# Antibody swaps at the surface of cytochrome c2

The surface this antibody covers on cytochrome c2 from Roseospirillum parvum combines a helical stretch, where small alanines sit among charged side chains, with neighbouring loops. The binder is an Fv with a heavy chain (HC) and a light chain (LC), each numbered sequentially.

Target sequence, possibly one domain of the protein: MMVTATLIVGTLATVAPVSTSGALAQDAARGARLAAEHCARCHYLTPELGNSDIGPGLVGVTNRPPGSGAAGPGPANDSYPYGEDFKQAMALNPWQWTGQTLDAYIRDPTLFLRQRLGRKEARSKMTYKIPDPGDRADIIEFLRQLR

Starting antibody: VH: QVQLVQSGAEVKKPGSSVKVSCKASGGSFSSGVYGWVRQAPGQGLEWVGSVDASFGGTNYARKFQGRVTITADKSSNIAYMELTSLRFEDTAVYYCAREGRRRLPSGQTVPTYVMAVWGQGTTVTVSS VL: QSALTQPPSASGSPGQSVTISCTGTYNDVRYFIYVSWYQQHAGKVPKLMIFENSERPSGVPDRFSGSKSGNTASLTVSGLQAEDEADYYCSSLDFLTYRFVFGGGTKLTVL

A model of the two together, with the target as the first chain:
Amino acid sequence: MMVTATLIVGTLATVAPVSTSGALAQDAARGARLAAEHCARCHYLTPELGNSDIGPGLVGVTNRPPGSGAAGPGPANDSYPYGEDFKQAMALNPWQWTGQTLDAYIRDPTLFLRQRLGRKEARSKMTYKIPDPGDRADIIEFLRQLR
Amino acid sequence: QVQLVQSGAEVKKPGSSVKVSCKASGGSFSSGVYGWVRQAPGQGLEWVGSVDASFGGTNYARKFQGRVTITADKSSNIAYMELTSLRFEDTAVYYCAREGRRRLPSGQTVPTYVMAVWGQGTTVTVSS
Amino acid sequence: QSALTQPPSASGSPGQSVTISCTGTYNDVRYFIYVSWYQQHAGKVPKLMIFENSERPSGVPDRFSGSKSGNTASLTVSGLQAEDEADYYCSSLDFLTYRFVFGGGTKLTVL
Repeated sequence: MMVTATLIVGTLATVAPVSTSGALAQDAARGARLAAEHCARCHYLTPELGNSDIGPGLVGVTNRPPGSGAAGPGPANDSYPYGEDFKQAMALNPWQWTGQTLDAYIRDPTLFLRQRLGRKEARSKMTYKIPDPGDRADIIEFLRQLR
Repeated sequence: QVQLVQSGAEVKKPGSSVKVSCKASGGSFSSGVYGWVRQAPGQGLEWVGSVDASFGGTNYARKFQGRVTITADKSSNIAYMELTSLRFEDTAVYYCAREGRRRLPSGQTVPTYVMAVWGQGTTVTVSS
Repeated sequence: QSALTQPPSASGSPGQSVTISCTGTYNDVRYFIYVSWYQQHAGKVPKLMIFENSERPSGVPDRFSGSKSGNTASLTVSGLQAEDEADYYCSSLDFLTYRFVFGGGTKLTVL
């Protein structure tokens, strides 16, 4: 972390830039281990495998529309069979994958869909939750680098 | 109760290719992941590669990259392994195997990433 | 190097317990989460004995048990019987590359 102290003296206006650089708020190496532990059983993390019948692959997930599958060898990835409530949520209240939407989704995927649809009965096919915010931040940074 | 039946023994010359088949029965082929494991005479088990029959994704051991092609034919329920540019050290028994799944308490079925069901093996002999 | 290391042999007398170790290299241990064990009798196909470190498939006797601590997994065979004489292989998957690795195998002799 780089901190620039600026509250110094004088007749000139003091700019107080506090820059936070090099801070490890998100650790992709720790994120890789967490993704292996929490995501990899159901989500392929390699481009050669693409998608599974259990879950879409995560390679490139931060750079593609929600509701699409991973790019890779084999059949078309953009026809991956997401759950009906996921598809309805994208149709009615579309979003992009950002740090904030990924954080909300992996924290509680069903709650995320319920909020977007305004329906208490909505359900995600992904029932797994990642409750720790530090874990989510690290996983998301890993996913941003997973190309 | 999935069963895997492999094609018969092959004798091949160096520099040629072999294609081994693995016919699956007794389960859903298209939800299966099929791995290939070889064992040279007097040696241990060595993973060659796998194919996910659902969308055709593959993964190969580094040492076979560029020489192996593993495919799944959903219409016939057969997985194939083709190994090219054969060498004497490719002499081995080649097993196909289906990777396992388990049901979690939540009711969801997930992969176990193990070779749960094995074919009988196919002996490939490379000799001049 | 991404190898799983097993002792080449182990032995015990009938009724005793034998433990076979399986140790991963440092480069693999970070993603080496689940270990499985296979039994192979001479001339036979391998058989899955343990998965996910300690789980037994249906039909595997409970005298076969597995555990994992850090980089090392263990297969313990208690109440040794003559039919336990076989080769035993550990295996794991690197969850980042989805590449399987097998240990070199351990020949278990029942004395």

All structures and binding outcomes here come from computer prediction, not from measurement. Each variant makes one swap in the baseline, the best design up to that point.

## LC Y31F

LC Tyr31, in CDR-L1, has no stable contact with the target. What happens when it loses its hydroxyl?

Result: Predicted affinity is about the same, and the baseline stands. Phe31 rests against target Arg33, but this added contact seems to contribute little.

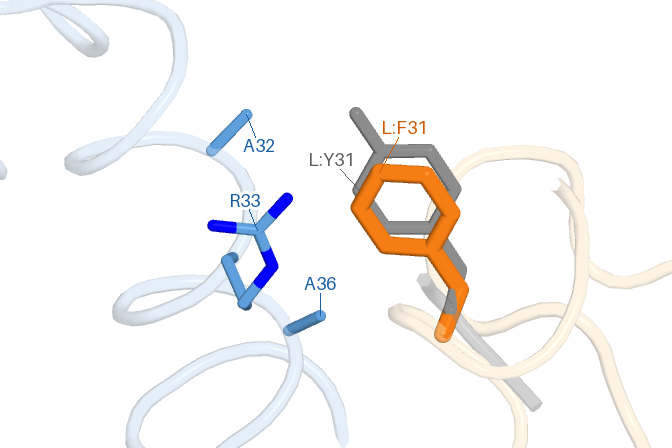
LC Y31F near target Ala32, Arg33 and Ala36, with the old side chain gray, the new one orange and target residues blue. The close-ups each come from a single predicted structure, whose polar contacts are dashed; the discussion ignores those that don't recur across predictions.

## LC Y98A

LC Tyr98, in CDR-L3, hydrogen-bonds to the backbone of target Ala40 and His43 and lies against Ala40, Tyr44, Leu45, Thr46 and Leu49. How does alanine fare here?

Result: Predicted affinity is far lower, and the swap is dropped. The antibody can no longer be placed reliably on the target. A methyl group probably cannot fill the space the ring occupies, and it offers no hydrogen bonds.

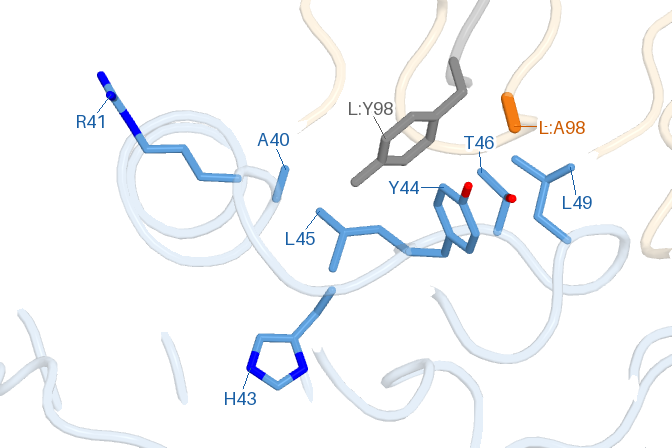
LC Y98A with target Ala40, Arg41, His43, Tyr44, Leu45, Thr46 and Leu49.

## HC V33T

HC Val33, in CDR-H1, only grazes target Tyr44. What does threonine, similar in shape but more polar, do?

Result: There is no real change in predicted affinity, so valine stays. Thr33 grazes Tyr44 too, while LC Ile33 loses contact with target Ala36. So marginal a contact may leave room for either side chain.

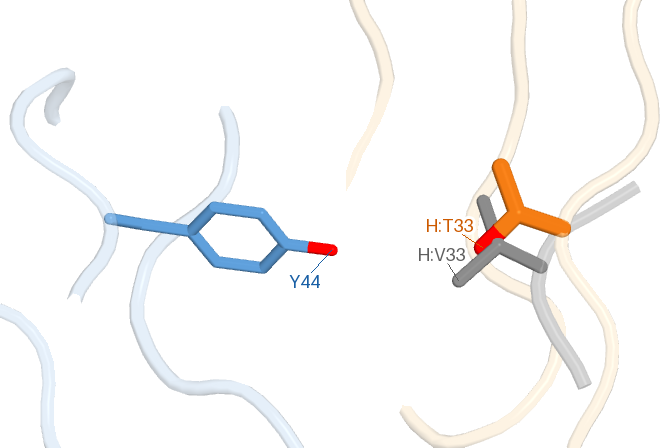
HC V33T beside target Tyr44.

## LC F95S

LC Phe95, in CDR-L3, covers Ala36 and Ala40 on the target's helix. What follows from a swap to small, polar serine?

Result: The variant has much lower predicted affinity and is set aside. Its binding position is uncertain, so contacts cannot show why. One possibility is that a hydroxyl sits poorly against these nonpolar alanines.

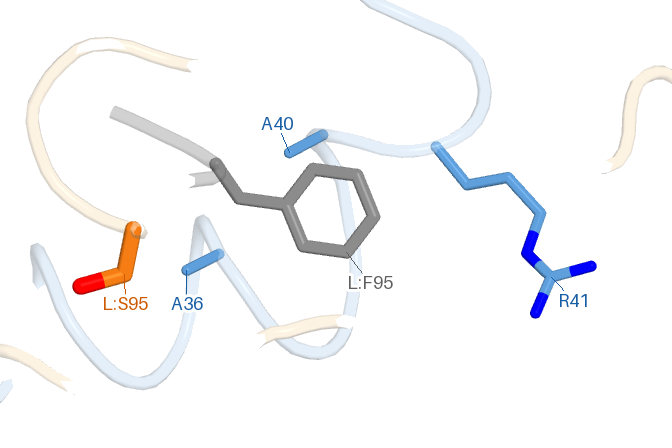
LC F95S, laid onto the earlier design's pose, with target Ala36, Ala40 and Arg41.

## HC Y113D

HC Tyr113, in CDR-H3, lies against target Arg41 and hydrogen-bonds to its backbone. How does negatively charged aspartate compare?

Result: Predicted affinity falls sharply, and the baseline is unchanged. No dependable binding arrangement emerges. Although aspartate can pair with arginine, it probably cannot replace the ring's broad contact, and burying its charge may be costly.

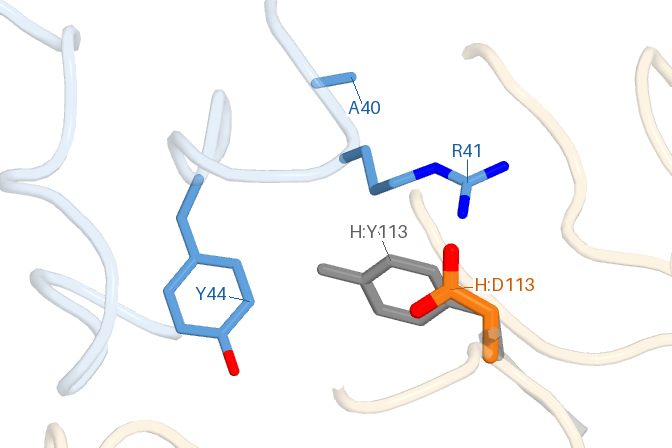
HC Y113D, laid onto the earlier design's pose, with target Ala40, Arg41 and Tyr44.

## HC Y113F

Phenylalanine keeps the ring that HC Tyr113 sets against target Arg41 but lacks the hydroxyl. What is the effect?

Result: Predicted affinity is higher, and this variant becomes the baseline. Phe113 stays against Arg41 without the hydrogen bond. LC Val29 gains contact with target Arg33, and LC Leu96 with Leu45 and Phe142. Meanwhile, HC Thr58 loses its backbone bond to target Glu48, and LC Tyr98 lets go of Ala40. Together with the aspartate variant, this suggests that the ring is what matters, and that removing the hydroxyl lets the interface resettle.

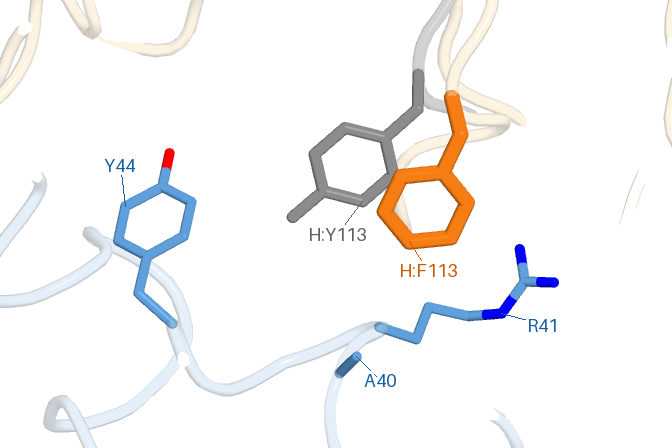
HC Y113F with target Ala40, Arg41 and Tyr44.

## HC G56P

HC Gly56, in CDR-H2, just brushes target Pro73. What happens when proline stiffens the loop here?

Result: Predicted affinity is far lower, so glycine remains. Pro56 still brushes Pro73, but LC Tyr34 stops lying against target Arg41, and LC Leu96 parts from Phe142. The local contact does not explain the drop, which may reflect a wider shift in this particular complex.

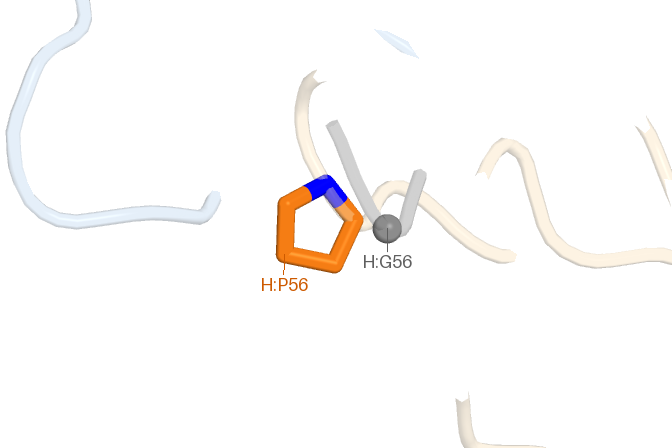
Close-up of HC G56P, with no target residue near enough to be drawn.

## HC P111K

HC Pro111, in CDR-H3, touches target Arg41 and Ile54, and its backbone hydrogen-bonds to Arg41. How does long, flexible lysine do?

Result: This variant has higher predicted affinity and is carried forward along with Y113F. Lys111 keeps the bond and contact with Arg41 and adds a backbone-to-backbone bond to it. It also lies against target Tyr44 and hydrogen-bonds to it. HC Gln108 now touches target Cys42 and bonds to Thr127, although LC Tyr34 loses its bond to Arg41 and HC Ser54 its contact with Asp53. Lysine offers longer reach and a backbone NH that proline lacks, and both plausibly help.

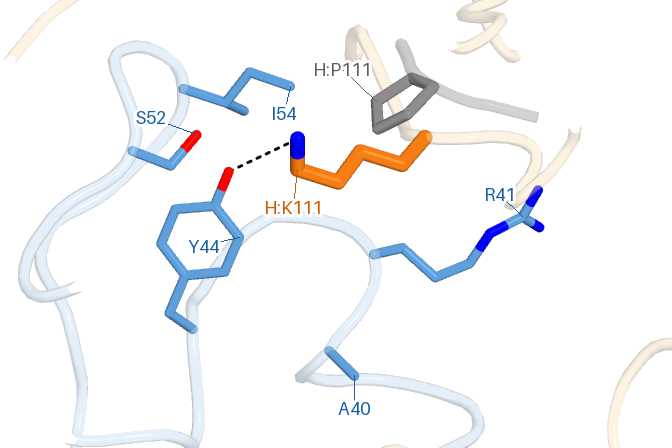
HC P111K with target Ala40, Arg41, Tyr44, Ser52 and Ile54.

## LC D28S

LC Asp28, in CDR-L1, makes no lasting contact with the target. What comes of trading its charge for serine?

Result: Predicted affinity holds about level, and the swap is not kept. Ser28 has no lasting contact either, which probably explains the indifference. Elsewhere, HC Ser54 regains target Asp53 and LC Val29 loses Arg33.

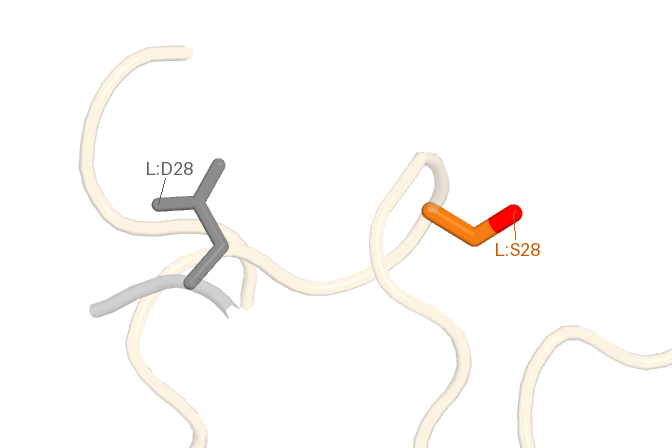
LC D28S, with the old binder laid onto the new pose and no target residue near enough to be drawn.

## HC G56P with Lys111 present

HC Gly56 still only skims target Pro73. How does proline behave now that the baseline includes P111K?

Result: This time predicted affinity hardly moves, and the baseline stands. Pro56 skims target Pro75. HC Phe55 gains target Asn77 and Pro81, HC Gln108 bonds to the backbone of Tyr128, and LC Val29 loses Arg33. The stronger CDR-H3 attachment in the model may cushion the swap, so the earlier penalty appears to depend on context.

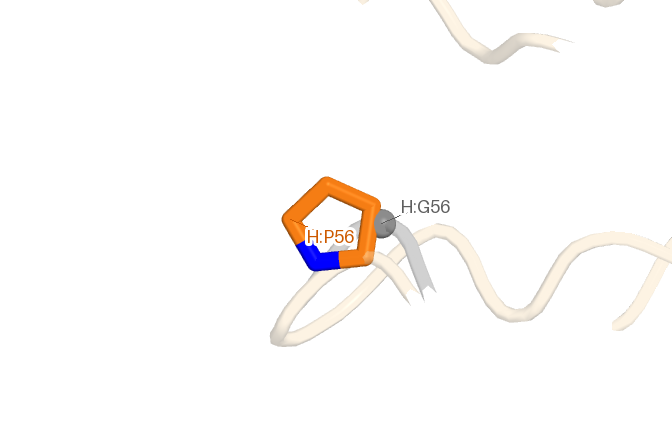
HC G56P in the Lys111 design, with no target residue near enough to be drawn.

## LC E52G

LC Glu52, in CDR-L2, forms a salt bridge with target Arg41. What happens when glycine removes the side chain?

Result: Predicted affinity is essentially unchanged, and glutamate stays. The salt bridge disappears, as does one backbone bond from HC Lys111 to Arg41. Salt bridges must compete with water, so this one may bring little net benefit.

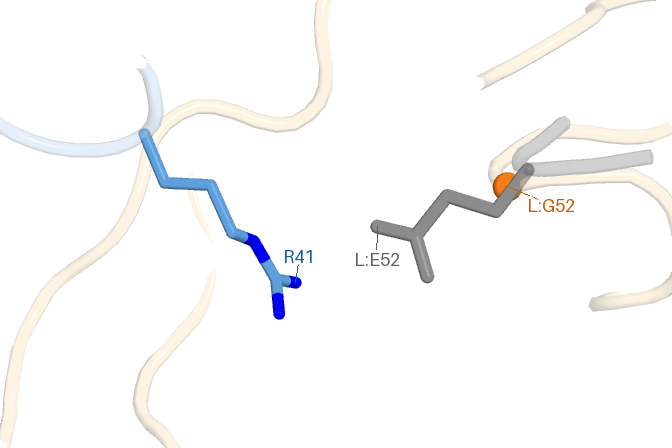
LC E52G beside target Arg41.

## HC S106N

HC Ser106, in CDR-H3, lightly touches target Thr127. What does the larger asparagine do?

Result: The two designs are similar in predicted affinity, so serine is retained. Asn106 lightly touches target Thr127 and Tyr128. The position seems too peripheral to distinguish these polar residues.

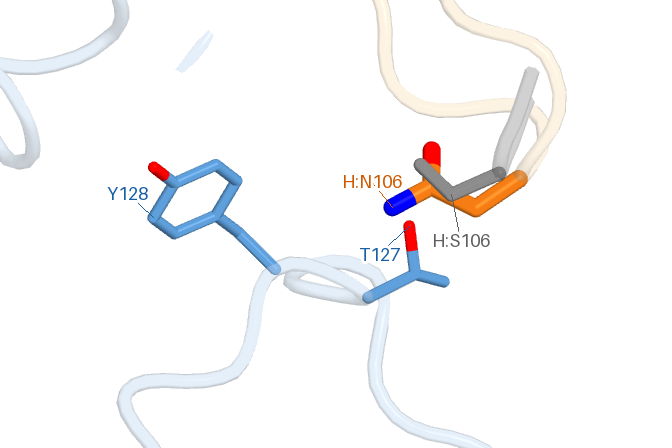
HC S106N with target Thr127 and Tyr128.

## LC L96N

LC Leu96, in CDR-L3, nestles against target Leu45 and Phe142, and its backbone hydrogen-bonds to Thr46. How does polar asparagine compare?

Result: Little changes in predicted affinity, and the swap is left behind. Asn96 only grazes Thr46, and HC Asn59 loses target Leu49. Gains elsewhere may compensate: HC Ser54 meets target Asp53, HC Lys111 meets Ile54, and HC Gln108 bonds to the backbone of Tyr128.

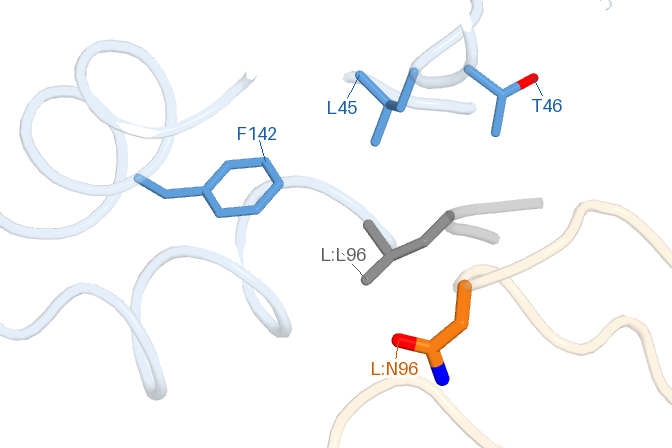
LC L96N with target Leu45, Thr46 and Phe142.

## HC F55I

HC Phe55, in CDR-H2, spreads across target Asn51, Ser52, Pro75 and Tyr80, with a backbone-to-backbone bond to Gly74. What happens with isoleucine?

Result: Predicted affinity stays about where it was, and phenylalanine remains. Ile55 keeps only the contact with Asn51. The ring's wider coverage of these loops apparently adds little.

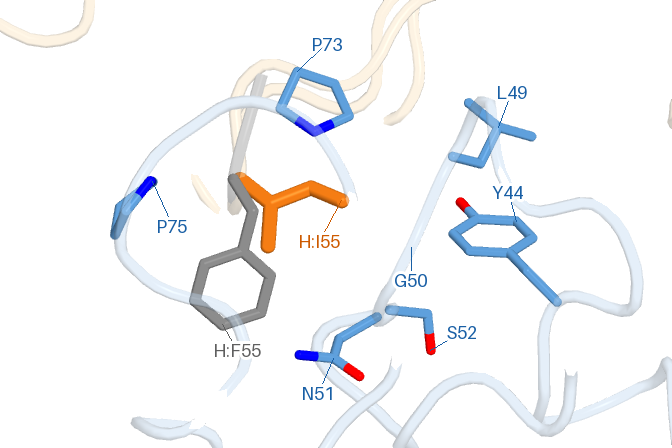
HC F55I with target Tyr44, Leu49, Gly50, Asn51, Ser52, Pro73 and Pro75.

## LC F95G

LC Phe95 still lies over target Ala36 and Ala40. What does glycine do here, in a baseline carrying Y113F and P111K?

Result: Predicted affinity is higher, and the variant becomes the baseline. Gly95 only brushes target Ala36, Ala40 and Leu45. LC Leu96 gains target Ala32, HC Lys111 gains Ile54, and HC Gln108 bonds to the backbone of Tyr128.

Glycine may let the loop settle closer without introducing serine's hydroxyl. However, serine was tried before either HC swap was present, so the contrast could reflect the background as much as the side chain.

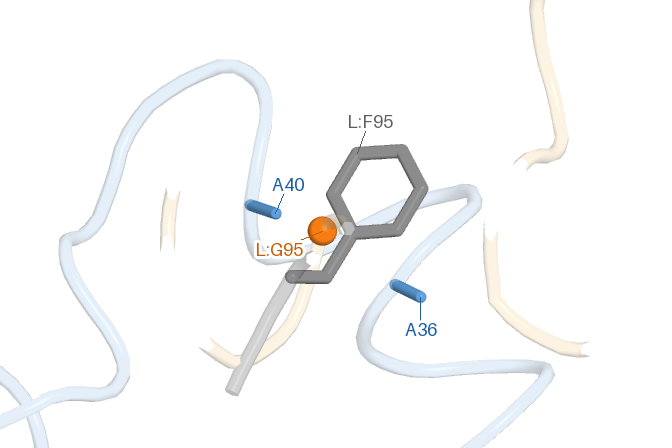
LC F95G with target Ala36 and Ala40.

## The resulting design

The best design combines HC Y113F, HC P111K and LC F95G. Its predicted affinity is far higher than that of the starting antibody, and its interface is modelled with confidence.

Final antibody: VH: QVQLVQSGAEVKKPGSSVKVSCKASGGSFSSGVYGWVRQAPGQGLEWVGSVDASFGGTNYARKFQGRVTITADKSSNIAYMELTSLRFEDTAVYYCAREGRRRLPSGQTVKTFVMAVWGQGTTVTVSS VL: QSALTQPPSASGSPGQSVTISCTGTYNDVRYFIYVSWYQQHAGKVPKLMIFENSERPSGVPDRFSGSKSGNTASLTVSGLQAEDEADYYCSSLDGLTYRFVFGGGTKLTVL

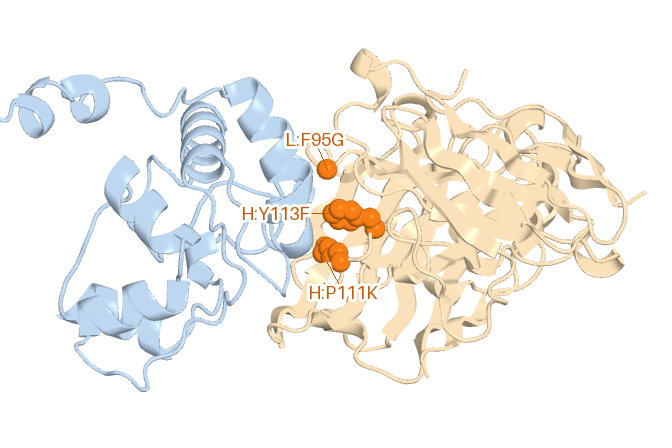
The whole final complex, with the target pale blue, the binder pale orange and side chains that differ from the start as orange spheres.

## What does this target want from a binder?

The predictions favor an interface centred on target Ala40, Arg41 and Tyr44. HC 113 suits an aromatic ring against Arg41, with phenylalanine preferred to tyrosine. HC 111 suits lysine, which bonds to Arg41 through its backbone and reaches Tyr44. LC 98 appears to need a large side chain such as tyrosine, lying against target Tyr44 and Leu49. At LC 95, glycine is favored over the helix alanines, at least alongside the two HC swaps.

Around this core, HC Asp52 bonds to target Tyr44, HC Arg101 pairs with Asp53, and HC Gln108 bonds to Thr127 and Tyr128, though none of these was varied. LC 28, 31, 52 and 96 and HC 33, 55 and 106 each tolerate the swap tried, even where visible contacts are lost.

The predictions argue against alanine at LC 98, aspartate at HC 113 and, in the starting background, serine at LC 95. Proline at HC 56 is neutral at best and sharply lowers predicted affinity in one background.